Interviewer: The target is bacterial methylmalonyl-CoA mutase, possibly just one domain of it.

Target sequence: MVKVLISKPGLDGHDRGAKVVARAFEEAGAEVIYTGLQATPDEIADIAAKEKVDVVGVSLLSGAHNTLMPKVIDKVKAKEGMEDTVFILGGIIPQQDIPGLMEKGVSGVFGPGTPLEEVTEFTFEQVAMAKAEKMAEQAMSDMANKASNI

Starting binder: EDVEEEAIERLIEALRILKPILIRLARRKRDRSLSFSQAIQVAYRTRRTVRMFRRLKSQIRGIEAFRGDEEIERELRELDYLTEIVLQ

The two are predicted to dock like this:
Amino acid sequence: MVKVLISKPGLDGHDRGAKVVARAFEEAGAEVIYTGLQATPDEIADIAAKEKVDVVGVSLLSGAHNTLMPKVIDKVKAKEGMEDTVFILGGIIPQQDIPGLMEKGVSGVFGPGTPLEEVTEFTFEQVAMAKAEKMAEQAMSDMANKASNI
Amino acid sequence: EDVEEEAIERLIEALRILKPILIRLARRKRDRSLSFSQAIQVAYRTRRTVRMFRRLKSQIRGIEAFRGDEEIERELRELDYLTEIVLQ
């Protein structure tokens, strides 16, 4: 079962879009953890690591995406075992900012008009990709350890 | 023996997870209605997925137990075709 953390960091007090996305993930079969309003990047990372989430989704109304999203990514990935976490970003994001965000680790960027089904399906696809990568890494690590024990 | 068998099973499972992802990416690449934002994101996902397939293929072919396995070789050829589609 995919575990999804949904957060609305910063000073933004409007959380209706984040709750709609959270409900869409629940209806699609995910376990959802909602951090509530105004969680800091440190708080998001602590909760994500404690809950061992597969996905961190950040919903932003303002233009803070270039500063807050990279901070969240860096702090989550610094936690033990969280290096393969999938990051998605929701909000009004200028298309010129998308390449830089993806280079920094955002797996998907979704605007207000994106069908919720598209958000959940692409997110689950990215989790499956991360799982496949981890399985391959573990397999090769296990085989290398067996060879070294001979 | 259990460690090696489990490792082989994980590589096969990773390959099975990858195949439908490549199929969906191939369909998205042919979608004429993609926005610029969607096209950028498909391009990044394509690069990551193809890289992972190439890594899996190299790992599988390095294992003697898979050499000459006709079912696995057929699967690898199908995935090679899919990667050609997604790369253009």

The structures and binding effects here may be plausible, but all are computed rather than measured.

Characterise the predicted outcome of the binder edits S37A and Q59M.

Designer: Binding is essentially unchanged. Ser37 only grazes the target's Ile98, and alanine there also brushes Gln95. Met59 keeps the glutamine's contact with target Met140 and adds Ala136, while binder Met52 loses target Ala132. These small exchanges seem to even out, and the starting design remains the baseline.

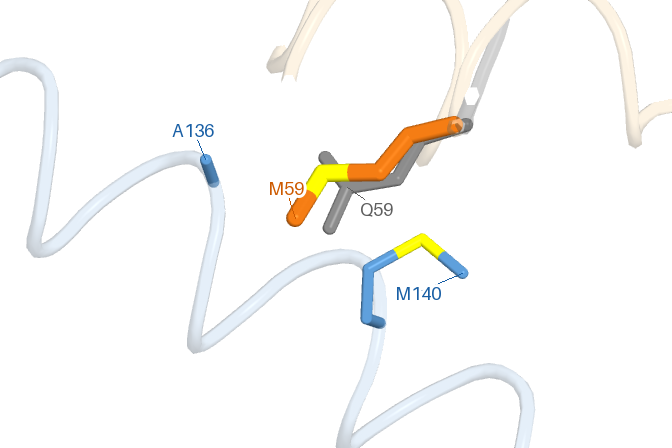
Q59M beside target Ala136 and Met140, with the old side chain gray, the new one orange and target residues blue. In every panel, a dashed line is a polar contact in that particular model; the description keeps to bonds found in a majority of the models.

Interviewer: Assess whether Q41M with Q59L damages binding.

Designer: It doesn't; predicted binding is stable, and the baseline stays. Gln41 lies against the target's Ile98, Met102 and Val109 and hydrogen-bonds to the Val109 backbone. Methionine gives up that bond and Ile98 but gains Gly108 and Phe110, so nonpolar contact may make up the difference. Leu59 still meets target Met140.

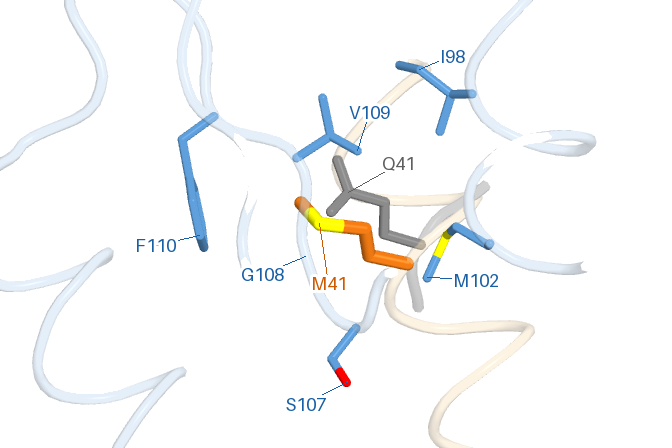
Q41M among target Ile98, Met102, Gly108, Val109 and Phe110.

Interviewer: Does the A14H and R55Y variant bind more tightly than the baseline?

Designer: No, it is predicted to bind less tightly, and is dropped. Ala14, on the binder's first helix, sits against target Ala132. Histidine also reaches Glu133, but binder Leu11 and Glu13 lose contacts nearby, perhaps because the ring crowds the helices. Tyr55 has no lasting contact where arginine grazed target Glu133. Either edit could be responsible.

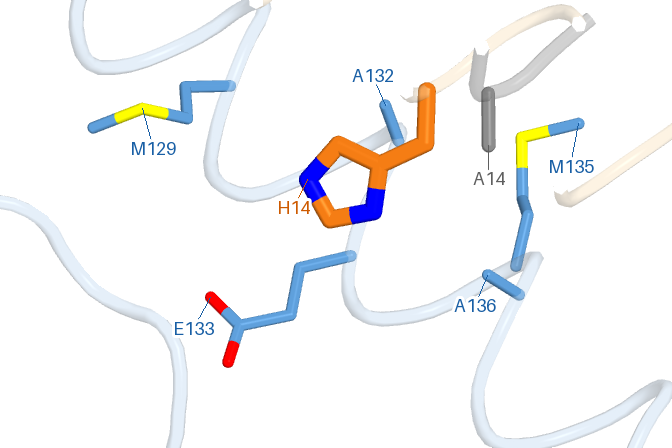
A14H near target Ala132, Glu133, Met135 and Ala136.

Interviewer: How does the variant with I21F and Y44F fare?

Designer: It fares better in the predictions and becomes the baseline. Phe21 keeps isoleucine's contacts with target Glu125 and Met129 and extends to Ala128. On the second helix, Phe44 stays against target Met102 and adds Glu103, which also forms a salt bridge with binder Arg47. Both rings may fit the surface more closely, though their contributions can't be separated.

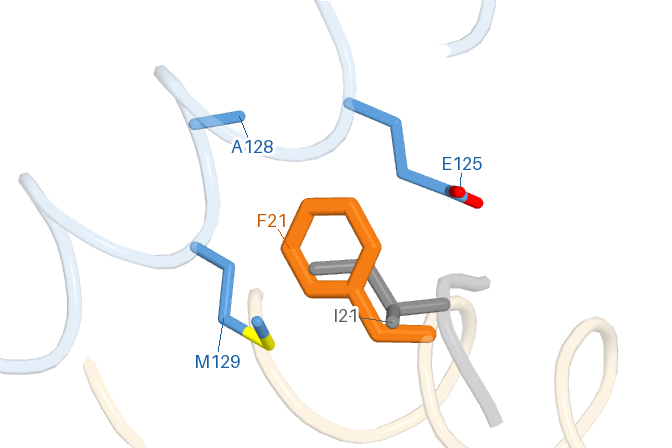
I21F beside target Glu125, Ala128 and Met129.

Interviewer: What is the binding outcome of Q41N with A65P?

Designer: Severely impaired binding is predicted, with a shifted pose, so neither edit is kept. Asparagine is one carbon shorter than glutamine. It loses target Ile98, Met102 and Val109, including the backbone bond, and touches only Phe122. Pro65 loses alanine's contact with target Met143 and could also distort the binder's third helix.

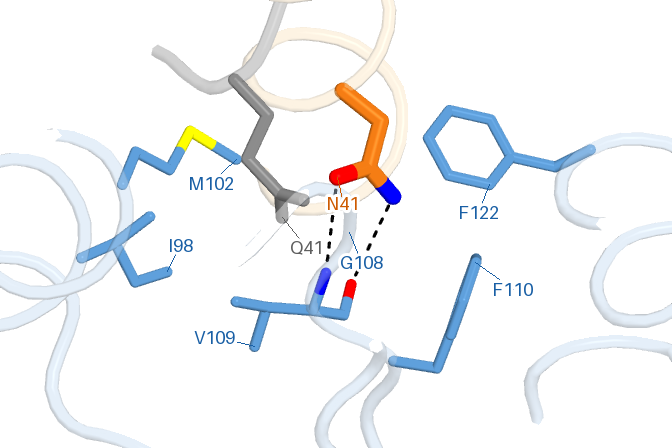
Q41N with target Ile98, Met102, Val109 and Phe122.

Interviewer: Do F21Q and I63F together harm binding?

Designer: They do; predicted binding suffers, and the baseline stands. Gln21 retains target Glu125 and Met129 but not Ala128. Phe63, in a binder loop, meets the same target Met140 and Met143 as isoleucine. Elsewhere, binder Ala14 loses target Met135 and Ala136, and Arg55 loses a salt bridge. The contacts don't single out either edit.

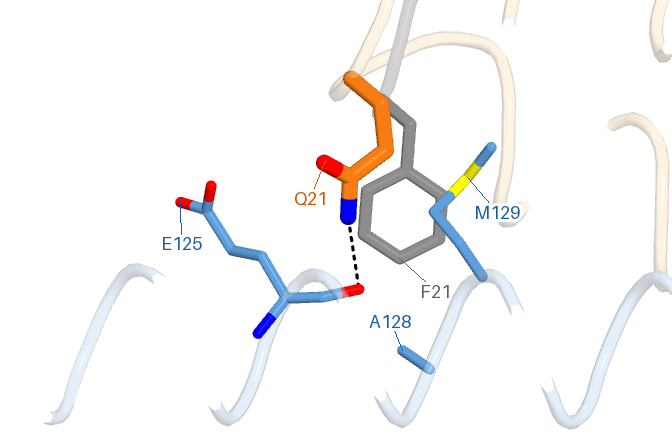
F21Q near target Glu125, Ala128 and Met129.

Interviewer: Does F21Q paired with M52Y bind more tightly than the baseline?

Designer: Yes, more tightly by prediction, and both edits carry forward. This time Gln21 hydrogen-bonds to the backbone of target Glu125 while still touching Met129. Tyr52 covers target Met129 and Glu133, as methionine did, and its broad ring may do so more snugly. F21Q has now appeared in both a loss and a gain, so its companion edit evidently matters.

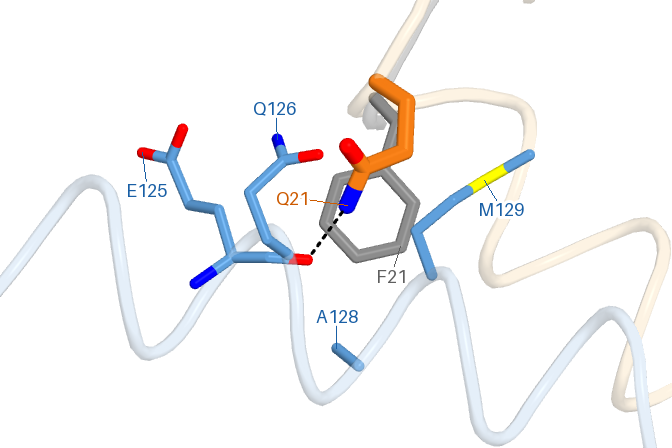
F21Q with target Glu125, Gln126, Ala128 and Met129.

Interviewer: How do R24S and I63F compare with that baseline?

Designer: About equally in the model, so neither is adopted here. Ser24 replaces arginine's salt bridge to target Glu125 with a hydrogen bond. Phe63 spreads from target Met143 onto Met140 and Ala144. Either both changes matter little or they offset each other.

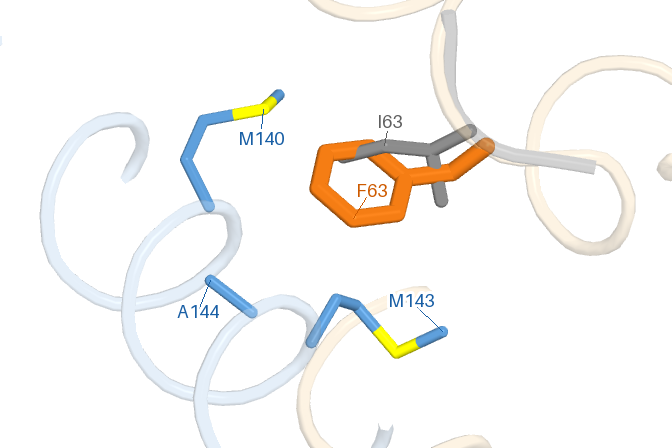
I63F against target Met140, Met143 and Ala144.

Interviewer: Characterise the outcome of R24S, F36K and Q38M.

Designer: Improved binding is predicted, and all three join the baseline. Gln38 offered a hydrogen bond to target Glu118; methionine lies against Glu118, Phe110 and Phe122, a flexible nonpolar chain suited to those aromatic rings. Ser24 again bonds to target Glu125, and binder Arg28 now supplies a salt bridge to it. Lys36 touches target Gln95, as phenylalanine did. Met38 is a plausible source of the gain, but it isn't tested alone.

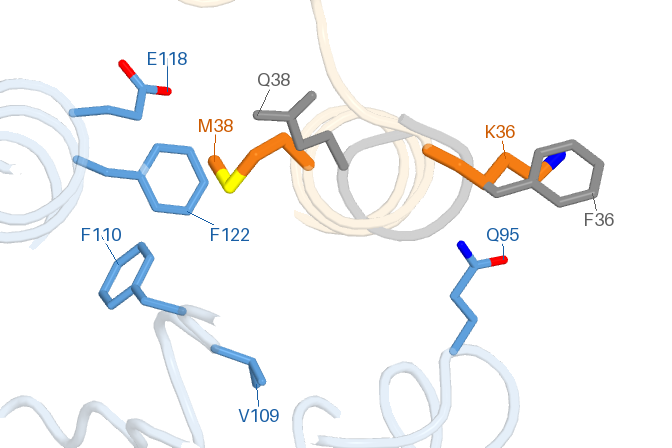
Q38M and F36K with target Gln95, Phe110, Glu118 and Phe122.

Interviewer: Assess whether R45N with Y52H weakens binding.

Designer: It does, according to the prediction, so the baseline holds. Arg45 hydrogen-bonds to target Gln126 and the backbones of Ser107 and Phe122, rests against Phe122 and pairs with Glu125. The short asparagine only skims this region. His52 bonds to target Glu133 but loses Met129. Both positions give up contact, and either loss could matter.

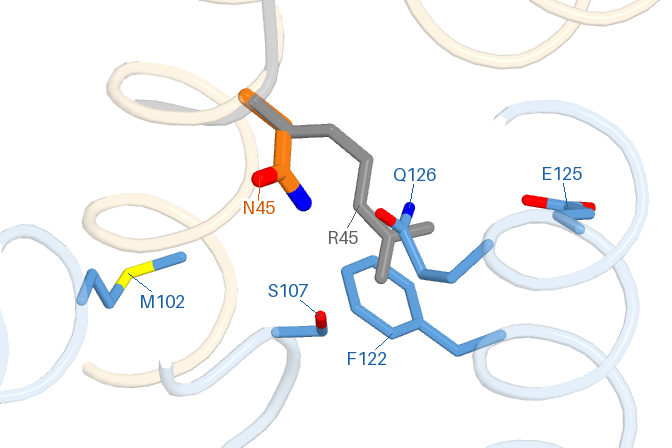
R45N among target Met102, Ser107, Phe122, Glu125 and Gln126.

Interviewer: Is binding any tighter with I40S, Q41Y and Y52R?

Designer: No, it is predicted to be far weaker, and the edits are discarded. Ile40 covers target Gln95, Ile98 and Pro99, while the small, polar serine holds none of them. Tyr41 touches target Met102, Gly108 and Phe122 but loses Ile98, Val109 and the backbone bond. Arg52 forms a salt bridge with target Glu133 but leaves Met129. The combined loss of nonpolar contact probably outweighs that new charge pair.

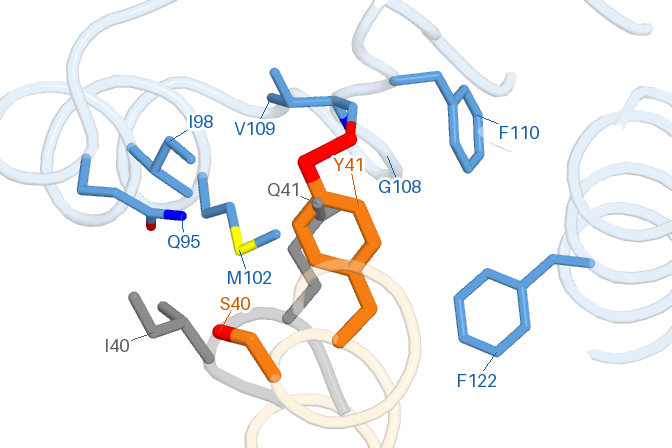
Q41Y and I40S near target Gln95, Ile98, Met102, Val109 and Phe122.

Interviewer: Briefly, how does the K36E and R45L variant fare?

Designer: About equally, as modelled, and the baseline is unchanged. Position 36 still touches target Gln95 despite the reversed charge. Leu45 loses all of arginine's polar bonds but nestles against target Met102 and Phe122. That suggests nonpolar contact can stand in for the polar network here.

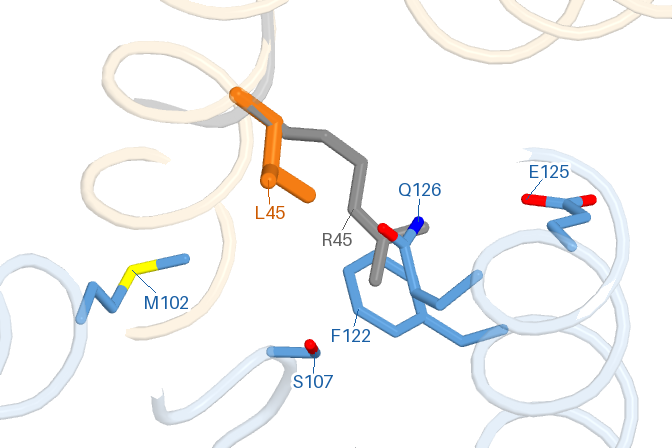
R45L with target Met102, Ser107, Phe122, Glu125 and Gln126.

Interviewer: What outcome follows from A7S, K36F and F44H?

Designer: Predicted binding hardly moves, so the baseline stays. Ser7 is small enough to keep alanine's place against target Ala139 and Met143. His44 retains target Met102 and hydrogen-bonds to Glu103. Phe36 meets target Gln95 just as lysine and glutamate do, suggesting that this position is tolerant.

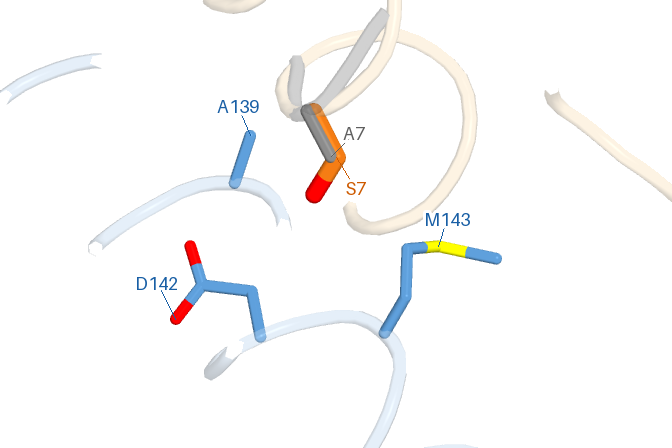
A7S beside target Ala139, Asp142 and Met143.

Interviewer: Does A14G with V42L damage binding?

Designer: It does; predicted binding suffers badly, and neither edit is kept. Ala14's methyl group fits against target Ala132 and Ala136. Glycine loses both contacts and also tends to destabilise helices. Leu42 makes fuller contact with target Phe122 than valine did, while binder Leu11, Leu18 and Met38 each lose a contact. With the histidine variant, this hints that position 14 suits alanine's size, though both had a second edit.

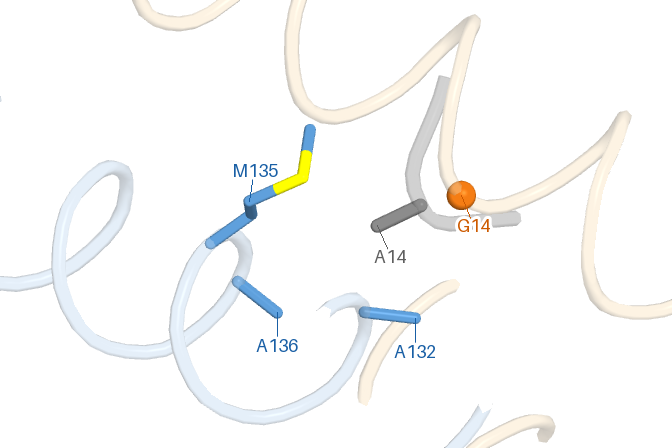
A14G facing target Ala132, Met135 and Ala136.

Interviewer: Does the Q21E, L56P and Q59K variant bind more tightly?

Designer: No, much less tightly in the model, so it is set aside. Glu21 loses the backbone bond to target Glu125 and puts a negative charge beside that acidic residue. Pro56 loses leucine's contact with target Ala136 and may kink the binder's second helix. Lys59 no longer holds target Met140. Any of the three could contribute.

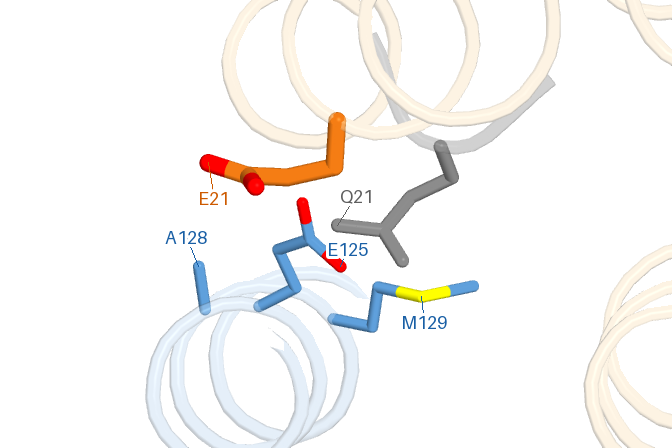
Q21E next to target Glu125, Ala128 and Met129.

Interviewer: How do M38L and R45M fare against the baseline?

Designer: They fare worse by prediction, and aren't retained. The branched Leu38 keeps target Phe110 but loses Glu118 and Phe122. Met45 touches target Met102 and Gln126, giving up arginine's polar bonds and its contact with Phe122. The variant with Leu45 held steady without those bonds, so the trouble may be that both positions now leave Phe122.

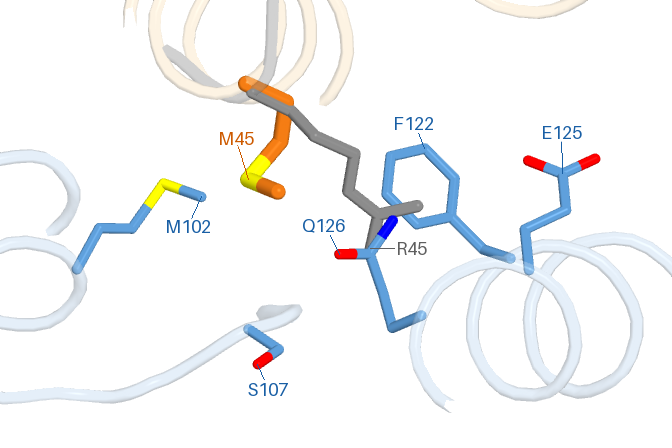
R45M among target Met102, Ser107, Phe122, Glu125 and Gln126.

Interviewer: Characterise the outcome of A7Q with Q41E.

Designer: Impaired binding is predicted, and the baseline stands. Gln7 keeps target Ala139 and Met143 and adds Asp142. Glu41 preserves the bond to the target's Val109 backbone but loses Ile98 and Phe122, and binder Arg45 loses its bond to target Gln126. A charge in this largely nonpolar patch could be costly, as could extra bulk at position 7.

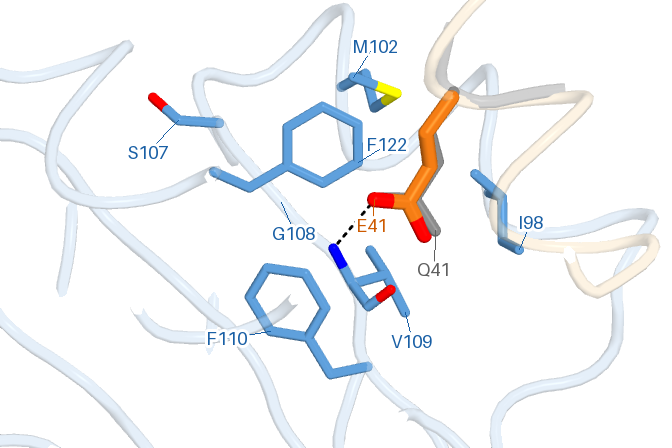
Q41E with target Ile98, Met102, Val109 and Phe122.

Interviewer: Assess whether K36Q, Y52S and Q59N hurt binding.

Designer: They do; binding is predicted to weaken, and they are dropped. Gln36 and Asn59 keep their contacts with target Gln95 and Met140, respectively. Ser52 hydrogen-bonds to target Glu133 but loses Met129. Histidine and arginine did much the same, also in weaker variants, so covering Met129 probably matters more than bonding to Glu133.

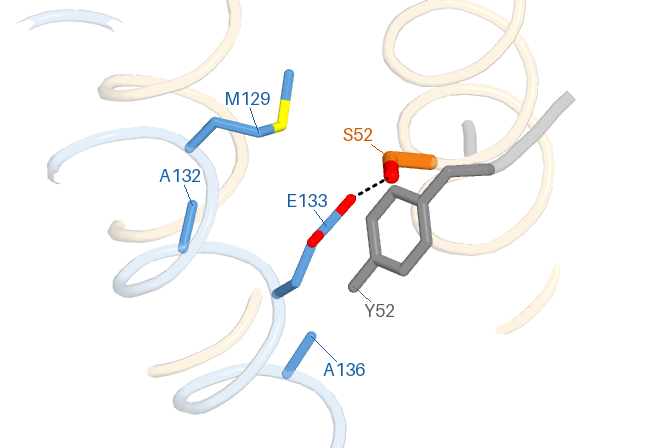
Y52S near target Met129, Ala132, Glu133 and Ala136.

Interviewer: Which design comes out best overall?

Designer: The baseline carrying I21Q, R24S, F36K, Q38M, Y44F and M52Y. It is predicted to bind far better than the starting design, and its interface is modelled with confidence.

Final binder: EDVEEEAIERLIEALRILKPQLISLARRKRDRSLSKSMAIQVAFRTRRTVRYFRRLKSQIRGIEAFRGDEEIERELRELDYLTEIVLQ

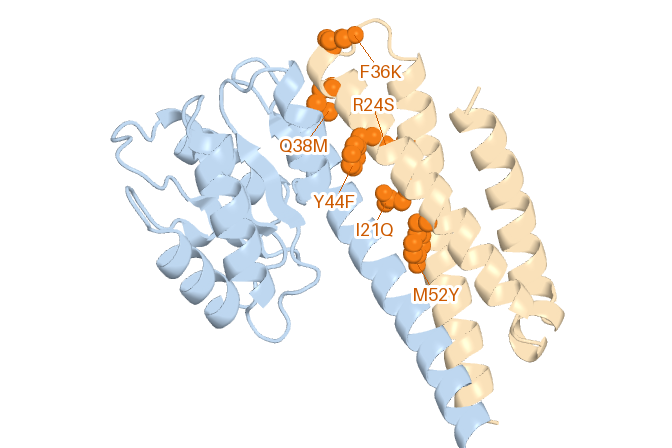
The whole final complex, with the target pale blue, the binder pale orange and side chains that differ from the start as orange spheres.

Interviewer: What does this target want from a binder?

Designer: The predictions favor two helices covering mostly nonpolar surface, with a few well-placed polar bonds. Since the edits come in groups, the preferences at each position are inferences.

Along the target helix from Glu125 to Met143, they favor small binder residues at 7 and 14, especially alanine at 14, and leucine at 11 and 56. Position 52 suits a large side chain, such as tyrosine, that covers target Met129. Near target Glu125, they favor neutral Gln21, with Ser24 and Arg28 as polar partners.

Around target Ile98, Met102, Val109, Phe110 and Phe122, they favor binder Met38, Ile40, a ring at 44, and glutamine or methionine at 41. Arginine or leucine serves at 45, each touching target Phe122. Position 36 accepts varied chemistry.

They disfavor proline in the binder's helices, glycine or histidine at 14, an acid at 21, and asparagine, tyrosine or glutamate at 41. They also weigh against giving up nonpolar contact at 40 or 52, even for a new hydrogen bond or salt bridge.